Replacements in a nanobody designed against a flavobacterial YncE family protein

An arginine in a short helical stretch near the C terminus is the most distinctive residue of this site on the target, a YncE family protein from Flavobacteriales (possibly a single domain of it). The binder was a 112-residue nanobody, numbered here sequentially rather than by an antibody scheme. All structures and binding effects were computed, and none were measured.

Target sequence: MTKIYIANSFGNKDKVIFIIDNQKIYSVNSFGNKDKVVLIIDNQKIYTANSFGNNNKMILIIDGQKVYSANSFGNKDKIVLVIDGQKVHSANSFGNKNKVLFIIDNQKIYTANSFGNKDKCILINDGVYSLPELIACLSRISTF

Starting nanobody: EVQLVESGGGLVQAGGSLRLSCVASGIDIPPLKLAWYRQPPGNERDWVATIDIIKTEYADSVKGRFTVSRDNAKNTLYLQMNSLEPEDTATYYCWDEDDEIWGQGTLVTVSS

Here is the predicted structure of the unmutated complex.
């Protein structure tokens, strides 16, 4: 079980906003404990969750270093992110790396400035997670 | 579960200002991605502005005139609308992208 904290302006842990447990992303209540399942990771695919905590709609597909949106048939649509080492890039209309959106540095995740360098620390984790679990959490906090 | 209620709409003169509010209920933490849309009479809903935990974005037609903000302690999303034009006349809706929930809308009428 891994807790994902929002970072304060000093780059330190503030409150828990997600809990990752057994390939599920949970929202949290005001005490920082699990509330409801919001996303489910099944292999390299990310789904929304229904009210029973089971797979609803596939939203993302991870294939190597590329993250695709999913169409209504559950197939790859367009490339939305490209992963390059510690950097998470947006994708241009050809599916290639565009600007750096996020930078992963140990337990911290940063936004990137226009030069592709660290800007603001936004998330801090207290454990391990997979790449699909990271991408799922990022999809909840921003549109890419 | 989650409900969104907009308020603050009304009749305003061109060049005037309004501040819209959208209060979220039925949640323990604030929604992470929220947006304003508007539906002019007889037209489709158009995107106005989005706020998430790291950024704000605006439609070109409202940049520099509208400001989106949020107060997480009150679970409230705001839209400050300045330099209003008759073309801004619409029903304004808030949108919770996380839960895919619309508010009921608040009507803004801008007179010349």
């Amino acid at each position: 079980m891994t807790k994902i904290y929002i970072a304060n302006s000093f780059g330190n842990k503030d409150k828990v906003i997600f809990i990752i447990d057994n390939q599920k992303i949970y929202s949290v209540n005001s005490f920082g404990n699990k509330d409801k399942v919001v996303l489910i990771i099944d292999n390299q695919k990310i789904y929304t969750a229904n009210s029973f905590g089971n797979n609803n709609k596939m939203i993302l597909i991870i294939d190597g270093q590329k993250v695709y949106s999913a169409n209504s048939f559950g197939n790859k649509d367009k490339i939305v992110l490209v992963i390059d080492g510690q950097k998470v890039h947006s994708a241009n209309s050809f599916g290639n790396k565009n600007k750096v959106l996020f930078i992963i540095d140990n337990q911290k995740i940063y936004t990137a400035n226009s030069f592709g360098n660290k800007d603001k620390c936004i998330l801090i984790n207290d454990g391990v997670y997979s790449l699909p679990e990271l991408i799922a959490c990022l999809s909840r906090i921003s549109t890419f | 579960e989650v409900q969104l209620v907009e308020s603050g709409g009304g009749l305003v003169q061109a060049g005037g200002s309004l501040r819209l509010s959208c209060v979220a209920s039925g949640i323990d933490i604030p929604p992470l991605k929220l947006a304003w849309y508007r539906q002019p009479p007889g037209n489709e809903r158009d995107w106005v502005a989005t706020i998430d935990i790291i950024k704000t974005e605006y439609a070109d037609s409202v940049k520099g005139r509208f400001t989106v903000s949020r107060d997480n302690a009150k679970n409230t999303l705001y839209l400050q609308m300045n330099s209003l034009e008759p073309e801004d006349t619409a029903t304004y809706y808030c949108w919770d992208e996380d839960d895919e929930i619309w508010g009921q809308g608040t009507l803004v009428t801008v007179s010349s």

Initially, binder Lys33, Asp52, Ile53, Lys55 and Asp98 lined the target's tail, Ser139 to Thr143, while binder Leu32 and Ile54 also reached neighbouring strands. Each variant was built on, and compared with, the best design so far, called the parent sequence. All replacements are in the binder.

The p.Ile29Ala/p.Asp52Leu variant looked like a worse predicted binder than the parent sequence. Ile29 in CDR1 had only grazed the target, whereas Asp52 in CDR2 had hydrogen-bonded to target Ser142. Leucine cannot make that bond, a plausible cause, though no reliable pose emerged to check it.

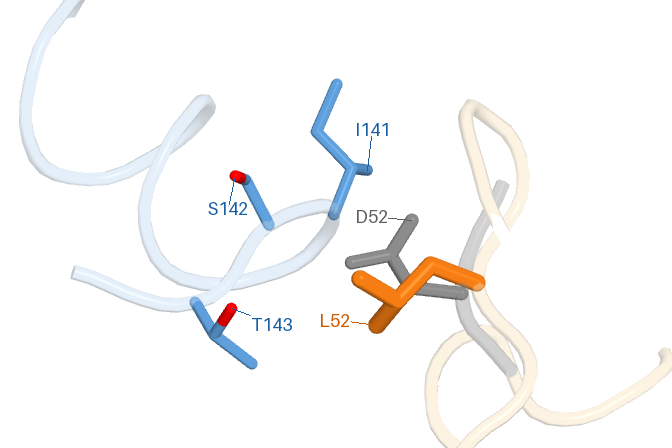
The p.Asp52Leu replacement beside target Ile141, Ser142 and Thr143, with the old side chain gray, the new one orange and target residues blue. Dashes in these pictures mark polar contacts in a single prediction; only those that persist from model to model count as bonds in the text.

As a result of p.Glu97Tyr/p.Glu100Thr, predicted affinity was neither gained nor lost. These CDR3 glutamates had contributed little beyond Glu97 brushing target Thr143. Neither new side chain found a lasting contact, which fitted the unchanged outcome.

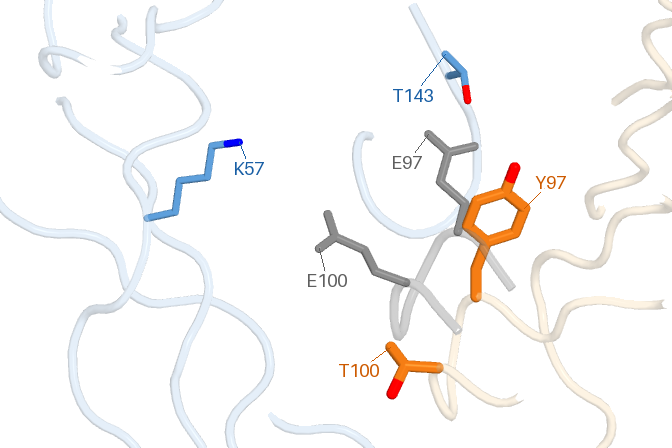
The p.Glu97Tyr/p.Glu100Thr replacements with target Lys57 and Thr143.

Following p.Asp28Glu/p.Leu32His, modelled affinity was roughly maintained. In CDR1, Asp28 had rested against target Asn29, and the longer glutamate formed a salt bridge with target Lys15. His32 gave up leucine's packing on target Phe18 and Ile141, but binder Pro31 settled onto target Ile17 and Phe18. With some contacts to target Arg140 also gone, gains and losses may have cancelled.

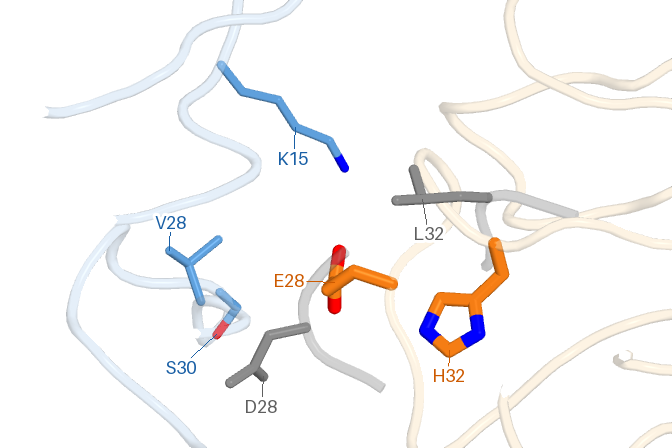
The p.Asp28Glu/p.Leu32His replacements near target Lys15, Val28 and Ser30, with the old binder overlaid on the new pose.

The p.Asp52Tyr/p.Ile53Val pair probably impaired binding severely, according to the prediction. It put a bulky ring where aspartate had bonded to target Ser142 and shortened the neighbour that packed on target Ile141. Either could have hurt, and the complex could not be modelled with confidence.

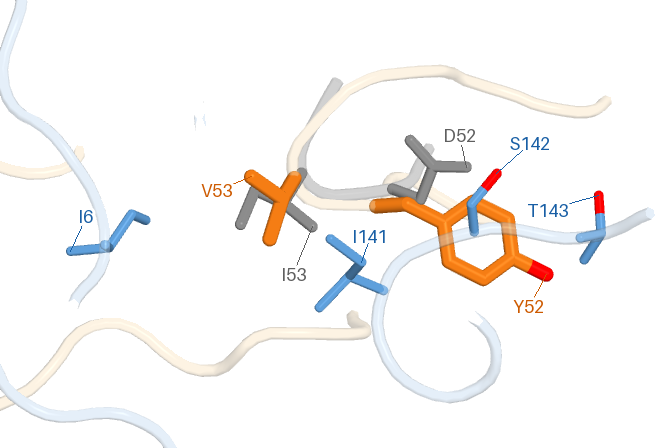
The p.Asp52Tyr/p.Ile53Val replacements with target Ile6, Ile141, Ser142 and Thr143.

The p.Pro30Leu/p.Leu32Gln variant looked like a weaker binder in the model, with no dependable pose. Pro30 had made no steady contact but may have shaped CDR1. Glutamine offered less hydrophobic surface to target Phe18 and Ile141, although histidine had been tolerated there, so lost leucine packing was an incomplete explanation.

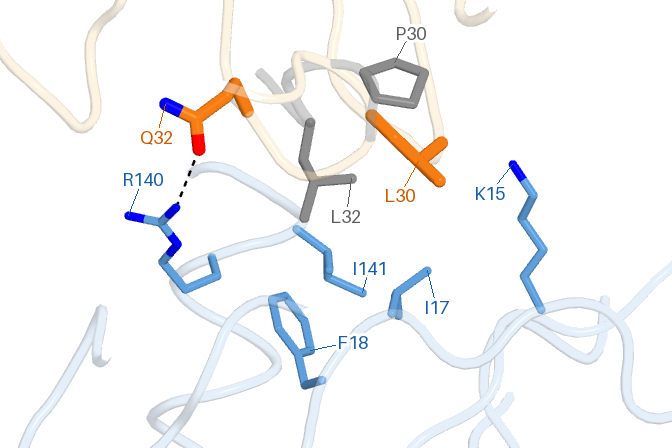
The p.Pro30Leu/p.Leu32Gln replacements near target Ile17, Phe18 and Ile141.

With p.Leu32Tyr/p.Lys33Glu, predicted affinity was lost relative to the parent sequence, and the pose became uncertain. Lys33 in CDR1 had hydrogen-bonded to the backbone of target Ser139 and lain along target Arg140, Ile141 and Ser142. Glutamate is shorter and cannot donate that bond, though the larger ring at position 32 might also have interfered.

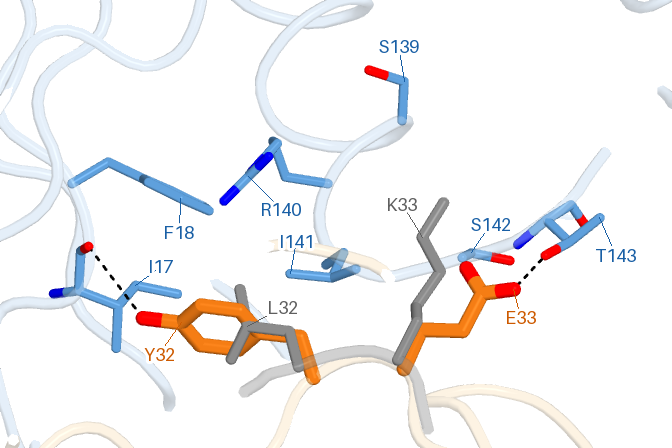
The p.Leu32Tyr/p.Lys33Glu replacements with target Phe18 and Ser139 to Thr143.

After p.Ile54Val/p.Asp98Asn, computed affinity increased greatly, and this variant became the parent sequence. Val54 in CDR2 kept isoleucine's contacts with target Thr111 and Ser142 but let go of target Phe102. In CDR3, Asp98 had bonded to target Arg140 through its own backbone, whereas Asn98, whose amide can donate a hydrogen bond, engaged the arginine's backbone and packed against the residue. Binder Lys33 and Lys55 gained bonds to target Thr143 and Ser142, respectively. The tail seemed better seated, though neither replacement could be credited alone.

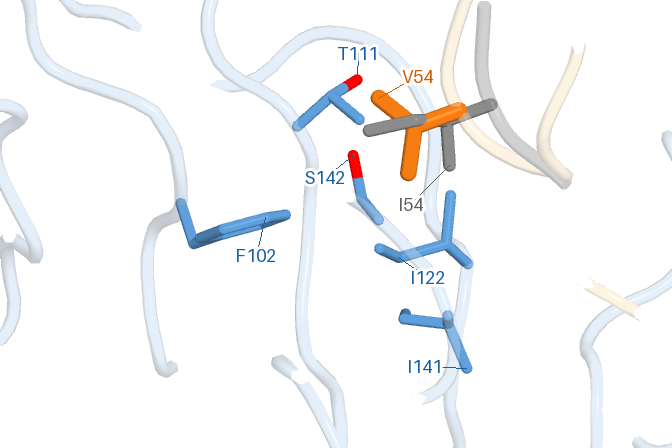
The p.Ile54Val replacement among target Phe102, Thr111, Ile122 and Ser142.

The p.Asp52His/p.Asn98Val combination was predicted to impair binding badly. It removed polar side chains that had bonded to target Ser142 and Arg140, substituting a ring and a branched hydrocarbon. No credible pose remained, perhaps because the tail was loosened on both sides.

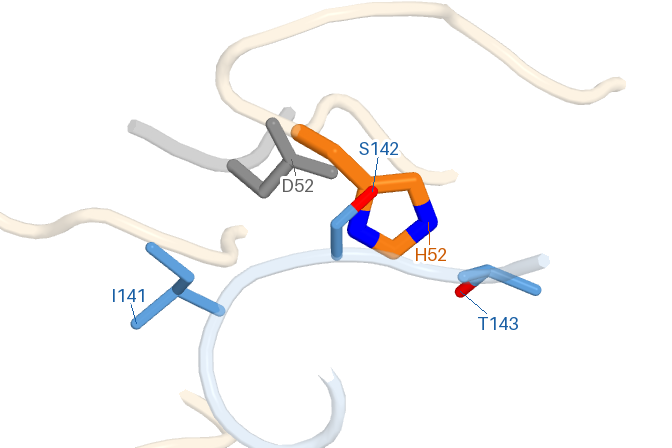
The p.Asp52His replacement beside target Ile141, Ser142 and Thr143.

The p.Ile29Arg/p.Lys55Phe variant looked like a poorer predicted binder than the parent sequence. Arg29 kept isoleucine's contact with target Val28 and added a bond to the backbone of target Asn29. In CDR2, Phe55 packed on target Phe102 and Ser142 but could not reproduce lysine's hydrogen bonds to target Ser142 and Thr143. Binder Lys33 and Asp52 also lost bonds to the tail, suggesting that added packing was poor compensation for this polar network.

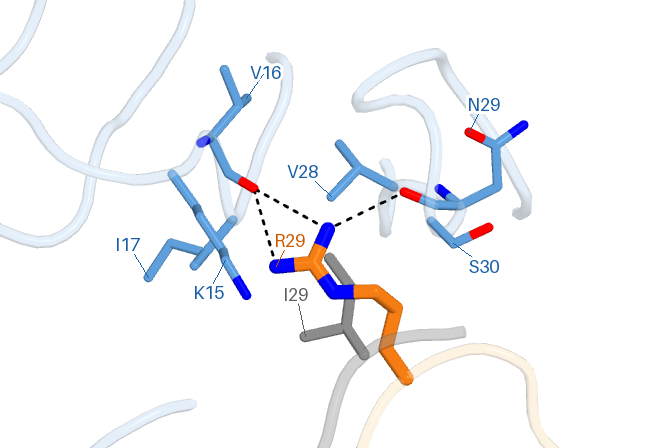
The p.Ile29Arg replacement near target Ile17, Val28 and Asn29.

As a result of p.Asp52Tyr/p.Asp99Tyr, much predicted affinity was lost. Asp99 in CDR3 had only skimmed target Arg140, while Asp52 had sat against target Ile141 and bonded to Ser142. There was no trustworthy pose, but another failure involving Tyr52 pointed toward crowding at that position.

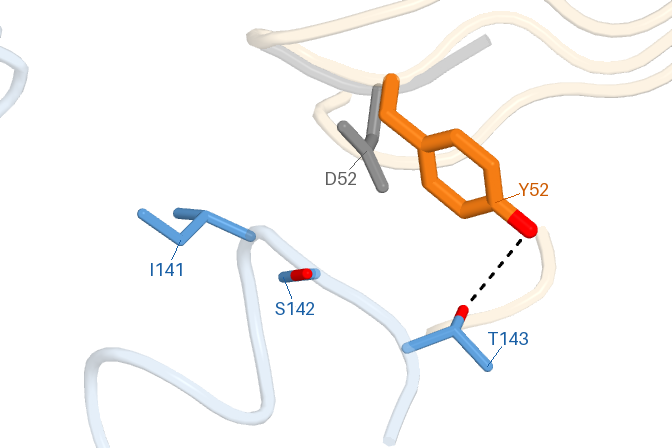
The p.Asp52Tyr replacement with target Ile141, Ser142 and Thr143.

Following p.Ile29Ser/p.Asp52Gln, modelled affinity was about maintained, and the parent sequence was kept. Ser29 merely brushed target Val28, where isoleucine had packed. Gln52 stayed against target Ser142 but bonded to the side chain and backbone of target Thr143 instead. A flexible polar group could apparently stand in for aspartate, so negative charge did not seem essential.

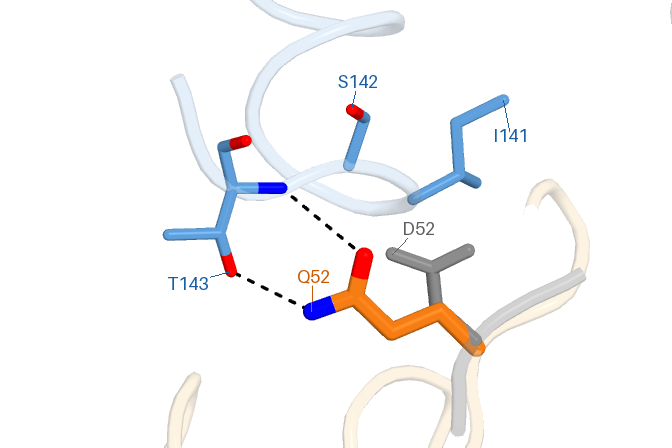
The p.Asp52Gln replacement next to target Ile141, Ser142 and Thr143.

The p.Lys55Arg/p.Asn98Lys pair probably impaired binding heavily, with the model finding no convincing pose. Arginine kept the charge of Lys55, but its broad tip may have fitted poorly at target Ser142 and Thr143. Lys98 replaced the amide bonded to target Arg140 with a positive charge that could repel it.

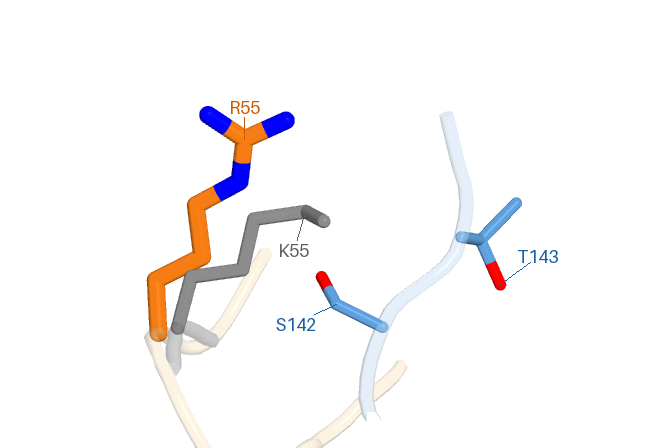
The p.Lys55Arg replacement near target Ser142 and Thr143, with the variant overlaid on the earlier design's pose.

The p.Asp28Leu/p.Val54Ile variant looked like a worse binder in the prediction. Leu28 kept aspartate's contact with target Ser30 but not Asn29. The restored Ile54 lay on target Leu101 and Phe102 instead of Thr111 and Ser142, and the bonds that binder Lys33 and Lys55 had gained alongside Val54 disappeared. This suggested that valine fitted better, although Leu28 may have contributed.

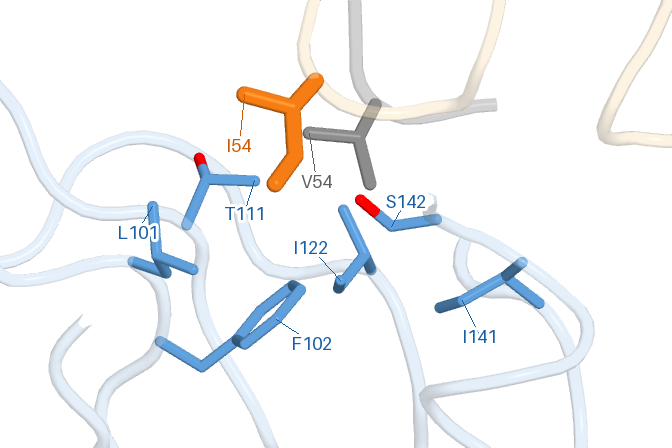
The p.Val54Ile replacement among target Leu101, Phe102, Thr111 and Ser142.

With p.Leu32Ile/p.Ile53Leu, predicted affinity was gained, and both replacements entered the parent sequence. Ile32 kept contact with target Ile141 but left Phe18. Leu53 gave up target Ile6, still packed on Ile141 and formed a backbone-to-backbone hydrogen bond with it. Moving the side-chain branch farther from the main chain may have eased that pairing, though it had also appeared with Ile53 in the preceding variant.

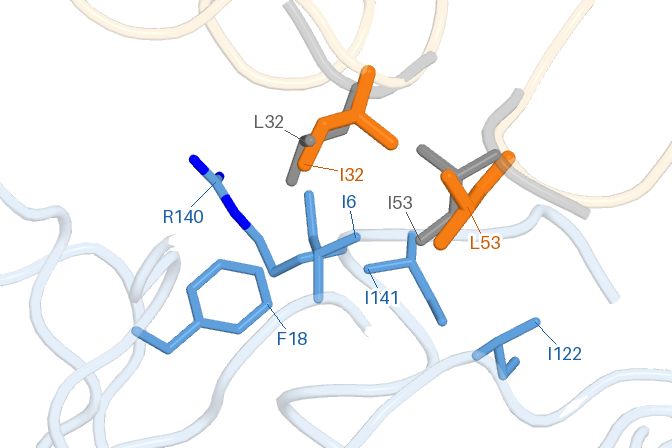
The p.Leu32Ile/p.Ile53Leu replacements with target Ile6, Phe18 and Ile141.

After p.Asn98Arg/p.Glu100Asn, computed affinity decreased sharply and the pose was unresolved. Arg98 put a long positive side chain where asparagine had bonded to target Arg140, and Asn100 could not keep the salt bridge that Glu100 by then made with target Lys57. Both changes made CDR3 more positive opposite basic residues, a likely handicap.

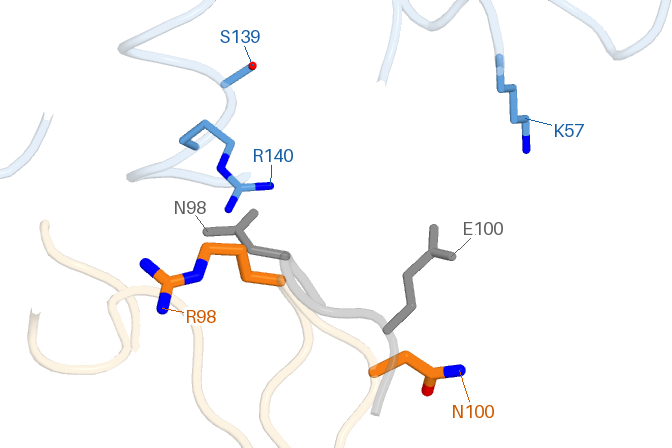
The p.Asn98Arg/p.Glu100Asn replacements near target Lys57, Ser139 and Arg140.

The p.Ile32His/p.Glu97Met pair was predicted to improve binding, and it was carried into the parent sequence. Met97 packed on target Thr143, where glutamate had hydrogen-bonded. His32 left target Ile141 and only grazed Arg140, while binder Pro30 came onto target Ile6 and Pro31 onto target Ile17 and Phe18. Pro31 had done the same in the earlier His32 variant, so histidine may have let the prolines reach this hydrophobic patch. The gain came despite losing the salt bridge to target Lys57.

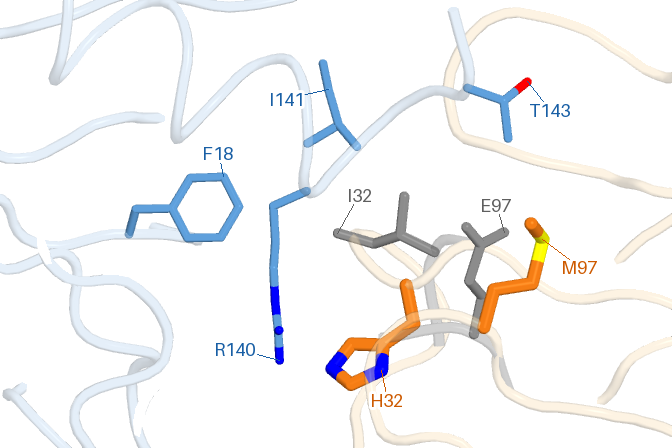
The p.Ile32His/p.Glu97Met replacements with target Phe18, Arg140, Ile141 and Thr143.

The p.Pro31Ser/p.Asn98Asp variant looked like a weaker predicted binder than the parent sequence. Ser31 retained proline's contact with target Phe18 but not Ile17. Asp98 still packed on target Arg140 but lost the bond to its backbone, and binder Lys33 lost some packing along the tail. New polar contacts from binder Asp28 and His32 apparently did not compensate.

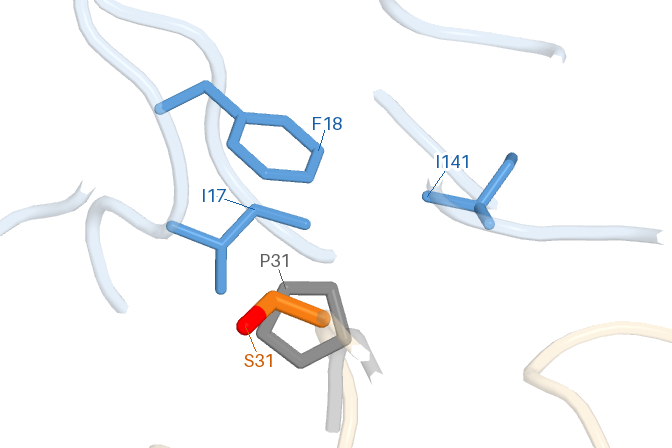
The p.Pro31Ser replacement beside target Ile17, Phe18 and Ile141.

The best design overall carried p.Leu32His/p.Ile53Leu/p.Ile54Val/p.Glu97Met/p.Asp98Asn. It had a confidently modelled interface and was predicted to bind far better than the starting nanobody.

Final nanobody: EVQLVESGGGLVQAGGSLRLSCVASGIDIPPHKLAWYRQPPGNERDWVATIDLVKTEYADSVKGRFTVSRDNAKNTLYLQMNSLEPEDTATYYCWDMNDEIWGQGTLVTVSS

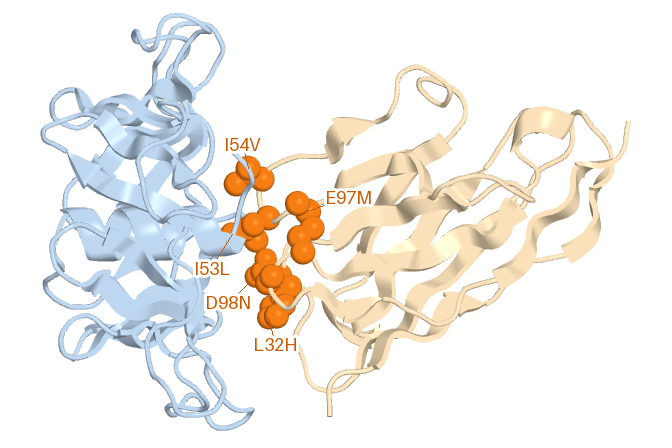
The whole final complex, with the target pale blue, the binder pale orange and side chains that differ from the start as orange spheres.

The predictions favored a binder that gripped the target's tail, Ser139 to Thr143, through both backbone and side chains. On the binder, that meant lysines at 33 and 55 as hydrogen-bond donors, aspartate or glutamine at 52, and leucine at 53 against target Ile141. Target Arg140 was best met by neutral Asn98 at its backbone, with binder Asp99 supplying a salt bridge. Modest hydrophobic groups completed the fit: binder Val54 on target Thr111 and Ile122, Met97 on target Thr143, and Pro30 and Pro31 on target Ile6, Ile17 and Phe18, with histidine suiting position 32.

Because replacements came in pairs, these preferences remained inferences. The predictions argued against rings or leucine at binder position 52, positive charge or valine at 98, replacing either lysine, and trading hydrogen bonds to the tail for hydrophobic bulk.